# Reading a nanobody's interface with ribosomal protein bS16

The nanobody covers a stretch of β-sheet, its neighboring loops and the edge of a helix on bS16, a protein of the bacterial small ribosomal subunit. This surface mixes aromatic, aliphatic and charged side chains.

Target sequence: MATVIRLTRMGRKKKPFYRIVVTDSRKRRDGGWIESIGFYNPLANPVVVKFDAERLSYWKGVGAKMSERVEKLTK

Starting nanobody: QLQLVESGGGLVQAGGSLRLSCTASGSTGNMGWFRQGPGKEREFVAYIFSRSGGIYYADSVKGRFTISRDNAKNTLYLQMNSLKSEDTAVYYCAADDVSGPLYREVWGKGTRVTVSS

Predicted starting complex, target first:
């Protein structure tokens, strides 16, 4: 099992608005997540990125891998 | 299935205050408030991360809005002070449904806030 930190869309029919979630890399995107630690709204002006840095640090420390998009958003 | 019911919306004069409530029918994780103004995209307002207790606000509401949570009543609040016409929107409660082994997001139907100038 590979734990990843990645983006998933909030609401299936909503405009692009994402959650930053910890999940199993083999799970379907709409099958849920282990933990939601943030969100990202690319259409906001200014662009909104908010995340729980303590939870991000925890999951990184236990070996979770970040997707490329999440890495860029959380630097 | 988790249900979220918002209340407390209404018509208020600029400079006034309102307190929104969101009562959940079951166990929740993270919770927050979002809003959608006329002709605008849904935007983040305030959010509580349940594990750390971290609280975050949109820059446009910092210092004016306060998010809080009463776990005993399973209720999320948004105290809105110094309201401006720009705060006019439908306010939505969002929460993580934590009743299963994997979490899912749930949204309320919203409560309307109108700020008159």
């Amino acid at each position: 099992m590979a734990t990843v930190i990645r983006l998933t869309r909030m609401g299936r029919k909503k405009k692009p608005f994402y959650r930053i979630v910890v999940t199993d890399s083999r799970k379907r995107r709409d099958g849920g997540w282990i933990e939601s630690i943030g969100f990202y709204n690319p259409l906001a002006n200014p662009v909104v990125v908010k995340f729980d840095a303590e939870r991000l640090s925890y999951w990184k420390g236990v070996g979770a891998k970040m997707s490329e998009r999440v890495e860029k958003l959380t630097k | 299935q988790l249900q979220l019911v918002e209340s407390g919306g209404g018509l208020v004069q600029a400079g006034g205050s309102l307190r929104l409530s969101c009562t959940a029918s079951g166990s929740t994780g993270n919770m927050g408030w979002f809003r959608q103004g006329p002709g605008k995209e849904r935007e983040f307002v305030a959010y509580i991360f349940s594990r750390s207790g971290g609280i975050y606000y949109a820059d446009s509401v910092k210092g004016r809005f306060t998010i809080s949570r009463d776990n005993a009543k399973n209720t999320l609040y948004l105290q809105m002070n110094s309201l401006k016409s720009e705060d006019t929107a439908v306010y939505y409660c969002a929460a993580d449904d934590v009743s299963g082994p994997l979490y899912r997001e749930v949204w309320g139907k919203g409560t309307r806030v109108t700020v008159s100038s």

All structures here are modeled, so every effect on binding is a prediction rather than a measurement. Residues are numbered sequentially along each chain, not by an antibody scheme. Each round mutates the best nanobody so far, called the parent, and is judged against it.

## Round 1

What happens with threonine in place of Asn30 and phenylalanine in place of Glu105?

Prediction: The variant underperforms the parent in silico and is dropped. In the parent, Asn30 hydrogen-bonds to the backbone of target Ser36, and Glu105 rests against target Trp33. The variant cannot be placed reliably, so its contacts offer no explanation.

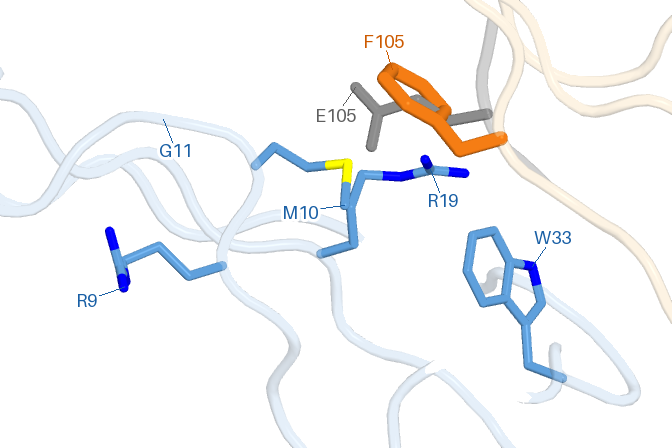
Phenylalanine in place of Glu105, with the old side chain gray, the new one orange, and target residues including Arg19 and Trp33 blue. Dashes in these pictures mark polar contacts in a single prediction; some don't hold up in repeat predictions, and the text doesn't count them.

## Round 2

How does tyrosine in place of Asp96 fare?

Prediction: It underperforms by a wide margin in silico, so Asp96 stays. The aspartate forms a salt bridge with target Arg19, which a bulky, neutral tyrosine cannot reproduce. That is a plausible cause, although the variant's pose is uncertain.

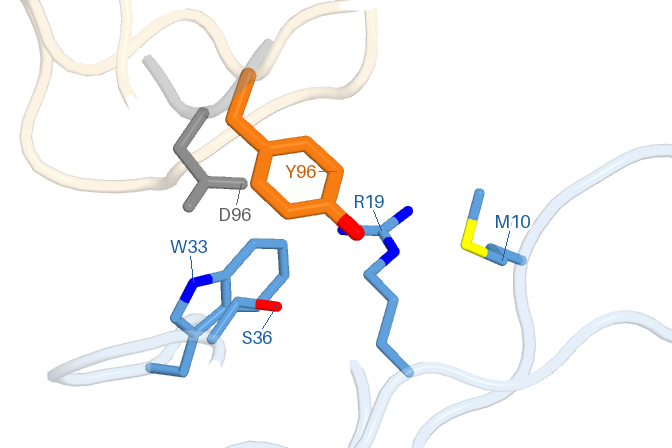
Tyrosine in place of Asp96, with target Met10, Arg19, Trp33 and Ser36.

## Round 3

What follows from valine in place of Tyr103 and aspartate in place of Glu105?

Prediction: The variant roughly matches the parent in silico, and the parent is retained. Valine keeps the backbone hydrogen bond to target Trp33 but loses contact with target Ile34. Asp105 still touches Trp33, reaches target Met10 and forms a salt bridge with target Arg19. Gains and losses may cancel.

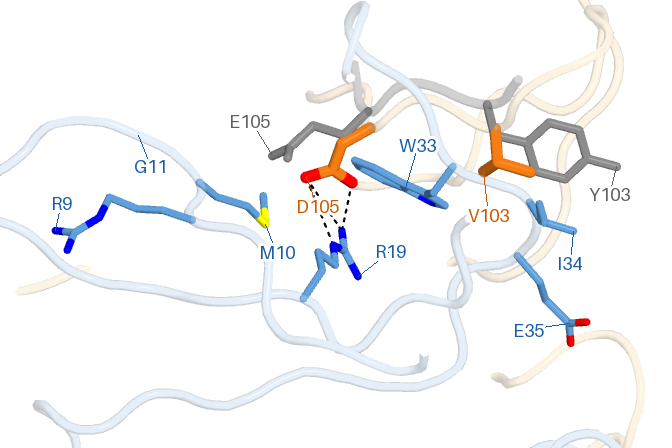
Valine in place of Tyr103 and aspartate in place of Glu105, with target Met10, Arg19, Trp33 and Ile34.

## Round 4

What about leucine in place of Gly54 and tryptophan in place of Tyr103?

Prediction: This pair outperforms in silico and is carried forward. Tryptophan preserves the backbone bond to target Trp33 and extends the packing from target Trp33 and Ile34 to Glu35 and Ser36. Leu54 grazes target Phe51 and Asp52, where glycine had no stable contact, and binder Tyr56 now meets target Lys50. The larger ring may help, but neither mutation is tested alone.

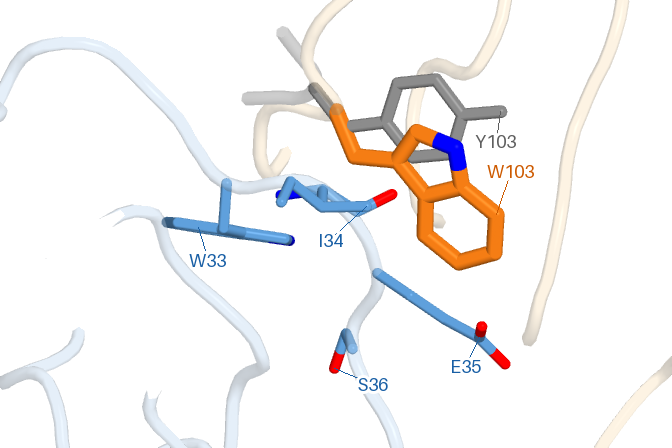
Tryptophan in place of Tyr103, with target Trp33 through Ser36.

## Round 5

How does the design respond to valine in place of Tyr47 and aspartate in place of Phe49?

Prediction: It underperforms badly in silico, and the parent stands. Val47 still contacts target Phe39 but lacks tyrosine's hydrogen bond to target Arg19. Phe49 covers target Ile37 through Phe39 and Lys50 through Asp52, whereas Asp49 only brushes Phe39, and the pose shifts. Removing both rings probably leaves this largely nonpolar patch poorly covered.

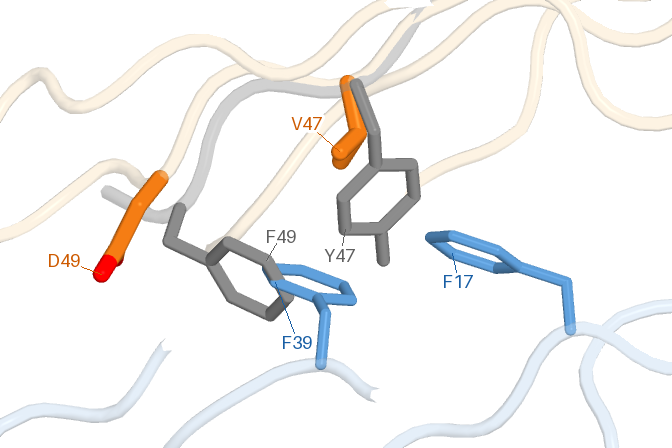
Valine in place of Tyr47 and aspartate in place of Phe49, with target Phe17 and Phe39 and the old binder overlaid on the new pose.

## Round 6

What does tyrosine in place of Phe49 do?

Prediction: The variant outperforms in silico and becomes the parent. Tyr49 keeps contact with target Ile37 and Asp52 and adds a hydrogen bond to the latter. The pose shifts, bringing binder Glu41 against target Arg12 and Lys14 while binder Asn30 loses its bond to target Ser36. The benefit may come from the new bond, the repositioning or both.

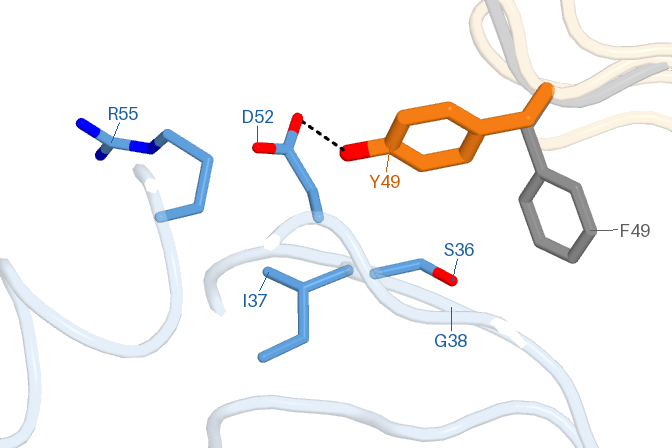
Tyrosine in place of Phe49, with target Ile37, Asp52 and Arg55 and the old binder overlaid on the new pose.

## Round 7

What comes of glutamate in place of Asp96 and tyrosine in place of Trp103?

Prediction: In silico the pair underperforms, so neither is kept. Glu96 retains the salt bridge to target Arg19 and adds hydrogen bonds to target Trp33 and Ser36. However, Tyr103 does not reach Ser36, and binder Tyr49 lets go of target Asp52. The added bonds apparently do not repay those losses.

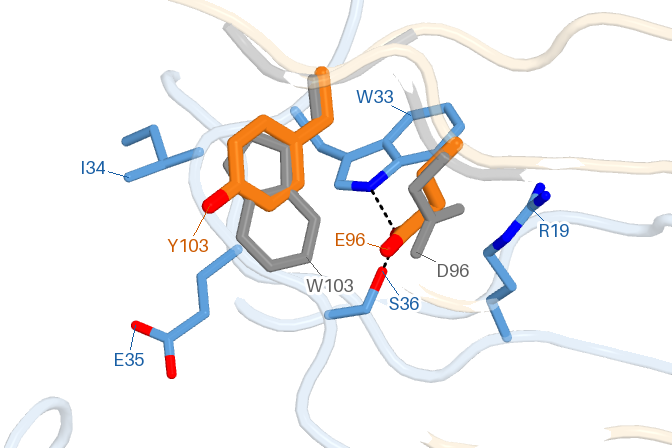
Glutamate in place of Asp96 and tyrosine in place of Trp103, with target Arg19, Trp33 and Ser36.

## Round 8

How do arginine in place of Leu102 and glycine in place of Trp103 fare?

Prediction: They underperform severely in silico and are discarded. Leu102 lies against target Gly32, Trp33 and Ile34, whereas arginine sits near the like charges of target Lys27 and Arg29. Glycine keeps the backbone bond to Trp33 but none of tryptophan's packing. Repulsion and lost packing could both contribute.

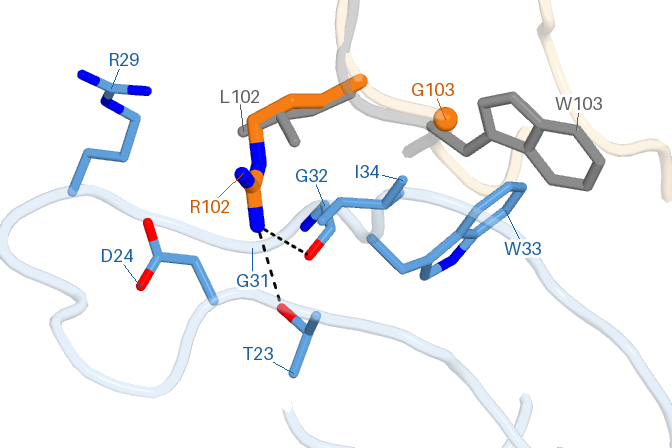
Arginine in place of Leu102 and glycine in place of Trp103, with target Arg29, Gly32, Trp33 and Ile34.

## Round 9

What is the effect of glutamine in place of Leu102?

Prediction: This mutation alone underperforms by a large margin in silico, and leucine stays. Glutamine touches target Gly32 but gives up target Trp33 and Ile34, while binder Glu43 loses a salt bridge to target Lys15. The patch beside position 102 seems to prefer a nonpolar partner.

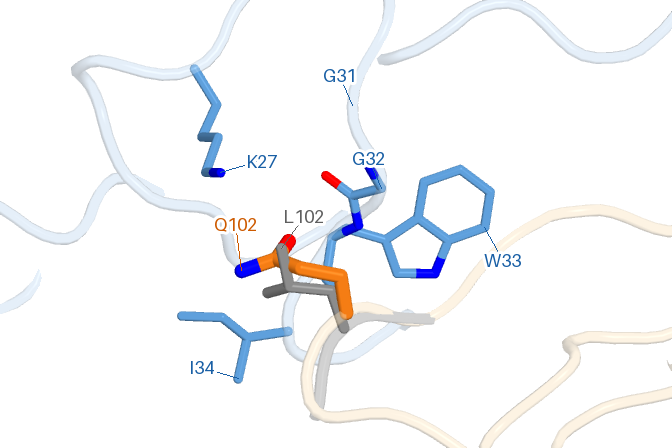
Glutamine in place of Leu102, with target Gly32, Trp33 and Ile34.

## Round 10

What happens with phenylalanine in place of Leu54 and asparagine in place of Leu102?

Prediction: The parent far outperforms this variant in silico and is retained. By now Leu54 sits against target Phe39 and Lys50. No dependable pose shows what the replacements do. A penalty for polar Asn102 would fit round 9, but Phe54 may share the blame.

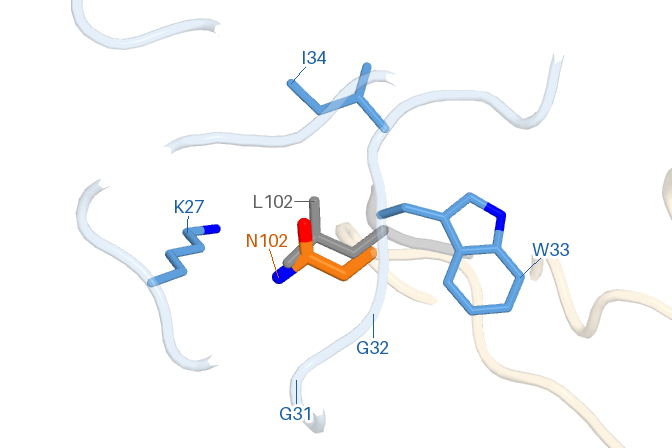
Asparagine in place of Leu102, with target Gly32, Trp33 and Ile34.

## Round 11

What about threonine in place of Tyr47 and tyrosine in place of Trp103?

Prediction: The combination underperforms heavily in silico and is set aside. Tyr47 spans target Met10, Phe17 and Phe39, while the small threonine scarcely reaches Phe17. Tyr103 again misses target Ser36, and binder Tyr49 loses its bond to target Asp52. Thinner packing at both sites is a likely cause.

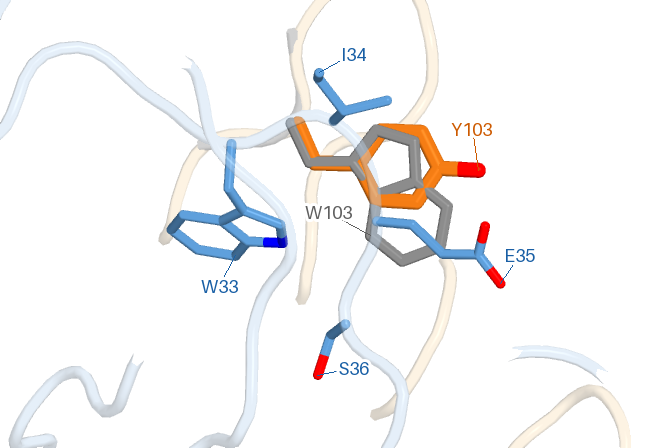
Tyrosine in place of Trp103, with target Trp33 through Ser36.

## Round 12

How do leucine in place of Tyr49 and phenylalanine in place of Trp103 affect the design?

Prediction: It underperforms in silico, leaving the parent unchanged. Leu49 contacts target Phe39 instead of target Ile37 and Asp52, and its side chain cannot hydrogen-bond. Phe103 holds target Trp33 and Glu35 but not Ser36. Either change could account for the decline.

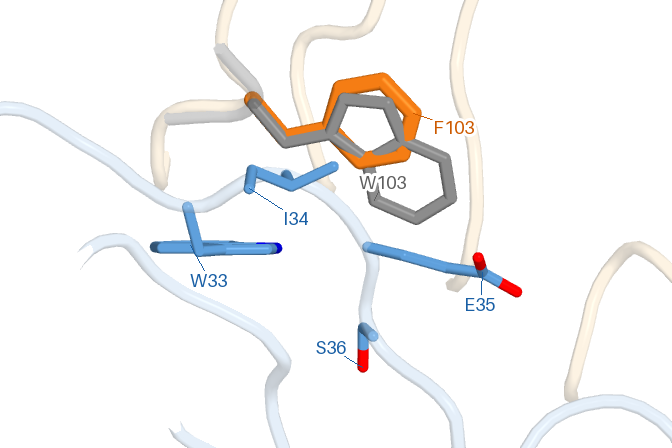
Phenylalanine in place of Trp103, with target Trp33 through Ser36.

## Round 13

What follows from phenylalanine in place of Trp103 and aspartate in place of Glu105?

Prediction: In silico the variant greatly underperforms, and it is dropped. Phe103 retains target Trp33 but loses target Glu35 and Ser36. Glu105 in this parent both pairs with target Arg19 and lies against it, while the shorter aspartate keeps only the salt bridge. Binder Tyr47 also leaves target Phe39, so several losses may add up.

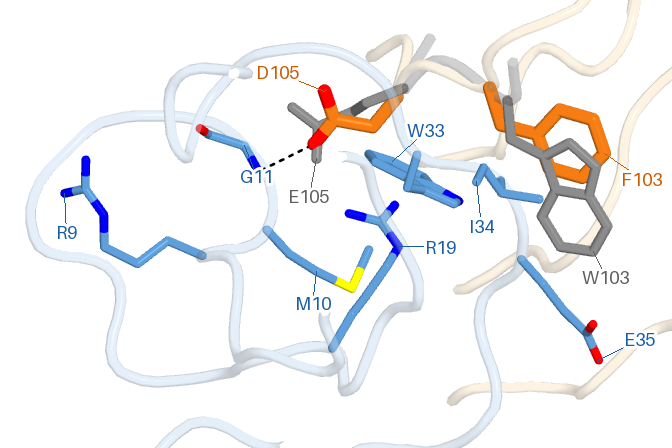
Phenylalanine in place of Trp103 and aspartate in place of Glu105, with target Arg19, Trp33 and Glu35.

## Round 14

What does serine in place of Arg104 do?

Prediction: It underperforms sharply in silico, so arginine remains. Both residues make only glancing contact with target Trp33, and the contacts do not explain the result.

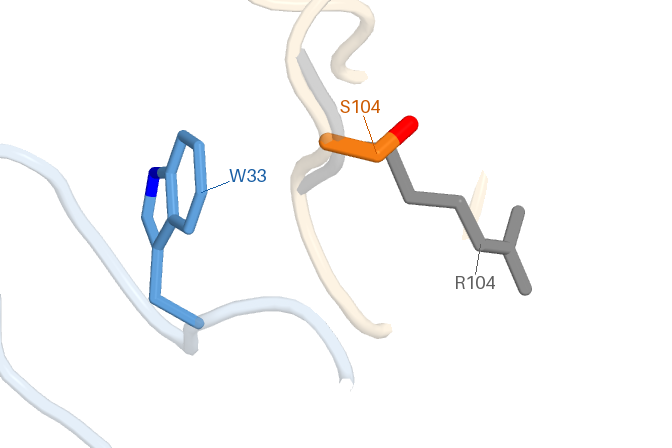
Serine in place of Arg104, with target Trp33.

## Round 15

How does the design fare with lysine in place of both Arg51 and Leu102?

Prediction: The parent outperforms it by far in silico and is kept. Arg51 forms salt bridges with target Asp52 and Glu54, despite lying near target Arg55. Lysine preserves the charge at 51 but introduces one at nonpolar position 102. Without a trustworthy pose or separate tests, the cause remains open.

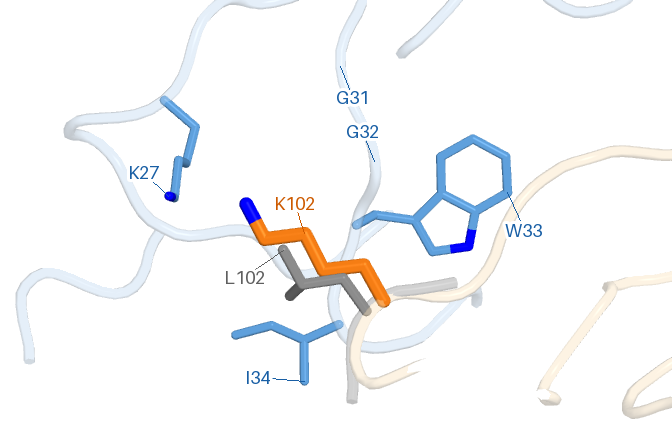
Lysine in place of Leu102, with target Lys27, Gly32, Trp33 and Ile34.

## Round 16

What is the effect of tryptophan in place of Tyr49?

Prediction: The mutation underperforms steeply in silico and is not adopted. Tryptophan lies along target Ile37, Gly38 and Phe39 and abandons target Asp52. Binder Arg51 stops packing against Asp52, and binder Leu54 leaves target Phe39 and Lys50, suggesting that the bulkier ring disturbs its neighbors.

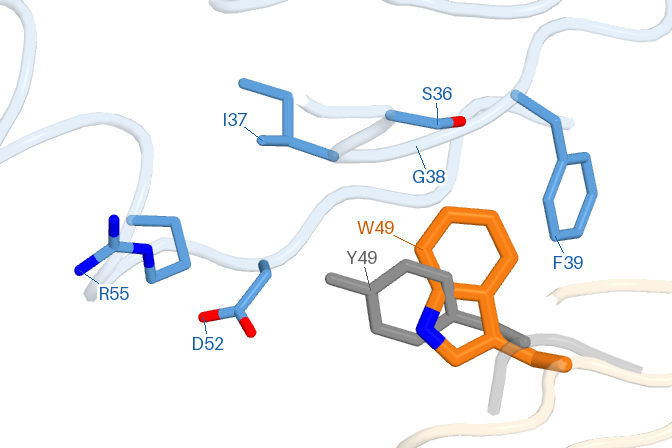
Tryptophan in place of Tyr49, with target Ile37, Gly38, Phe39 and Asp52.

## Round 17

What comes of proline in place of Leu54?

Prediction: Proline underperforms leucine by a wide margin in silico, so Leu54 stays. The contacts with target Phe39 and Lys50 vanish, and binder Tyr49 moves from target Asp52 toward target Gly38 and Phe39. Lost packing or proline's restricted backbone could be responsible.

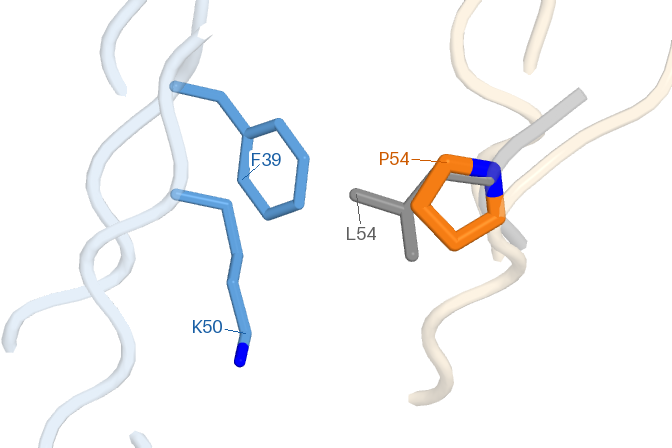
Proline in place of Leu54, with target Phe39 and Lys50.

## Round 18

What happens with phenylalanine in place of Tyr56 and glycine in place of Arg104?

Prediction: Together they underperform severely in silico and are discarded. Phe56 keeps target Phe39 and Val48 and adds Lys50, but loses target Phe17 and the hydrogen bond to target Asn41. Gly104, like arginine, only grazes target Trp33. Since replacing Arg104 is costly in round 14, the missing hydroxyl cannot be singled out.

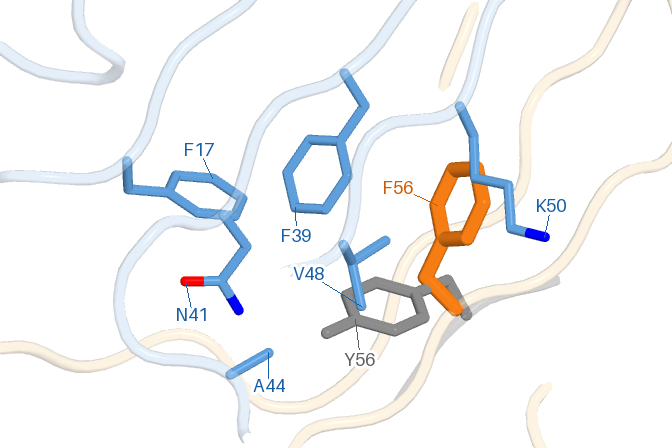
Phenylalanine in place of Tyr56, with target Phe17, Phe39, Asn41, Val48 and Lys50.

## Round 19

How do methionine in place of Tyr49 and threonine in place of Ser52 fare?

Prediction: The pair outperforms the parent in silico, and both are kept. Met49 gives up target Asp52 and lies along target Ile37, Gly38 and Phe39. Thr52 now touches Asp52, where serine had no lasting contact. Binder Asn30 and Trp103 gain hydrogen bonds to the backbones of target Ser36 and Ile34, respectively. The two mutations may divide tyrosine's job between them, though neither is tested alone.

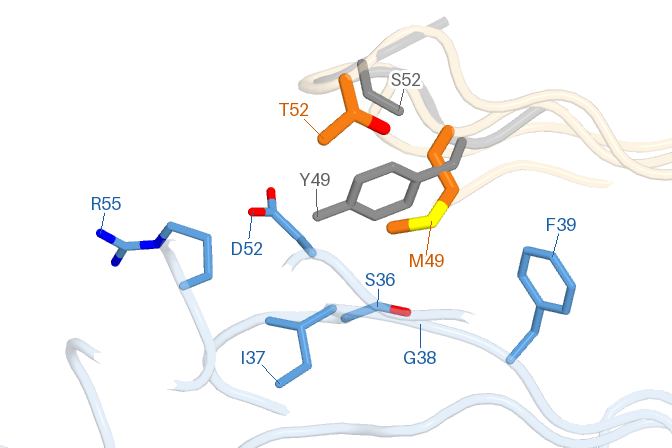
Methionine in place of Tyr49 and threonine in place of Ser52, with target Ile37, Gly38, Phe39 and Asp52.

## What the predictions favor on bS16

The best design comes from round 19 and far outperforms the starting nanobody in silico, with a confidently modeled interface. It carries Met49, Thr52, Leu54 and Trp103.

Final sequence: QLQLVESGGGLVQAGGSLRLSCTASGSTGNMGWFRQGPGKEREFVAYIMSRTGLIYYADSVKGRFTISRDNAKNTLYLQMNSLKSEDTAVYYCAADDVSGPLWREVWGKGTRVTVSS

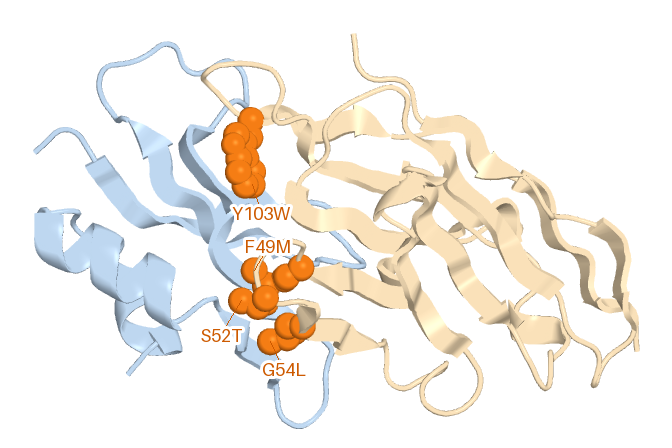
The final complex, with the target pale blue, the binder pale orange and side chains that differ from the start as orange spheres.

Along target Gly32 through Ser36, the predictions favor a nonpolar leucine at binder position 102 and a broad tryptophan at 103, whose backbone pairs with target Trp33. Around target Phe17 and Phe39, they favor binder tyrosines at 47 and 56 and leucine at 54. Binder position 49 does well as tyrosine, or as methionine alongside Thr52, and both arrangements touch target Ile37 and Asp52.

The favored designs also match charges, with binder Asp96 and Glu105 facing target Arg19, and binder Arg51 facing target Asp52 and Glu54. Binder Arg104 is worth keeping, although its role is unexplained.

Single mutations argue against glutamine at 102, tyrosine at 96, tryptophan at 49, proline at 54 and serine at 104. Paired mutations, which are less conclusive, argue against small residues at 47, aspartate at 49, positive charge at 102 and smaller replacements for Trp103.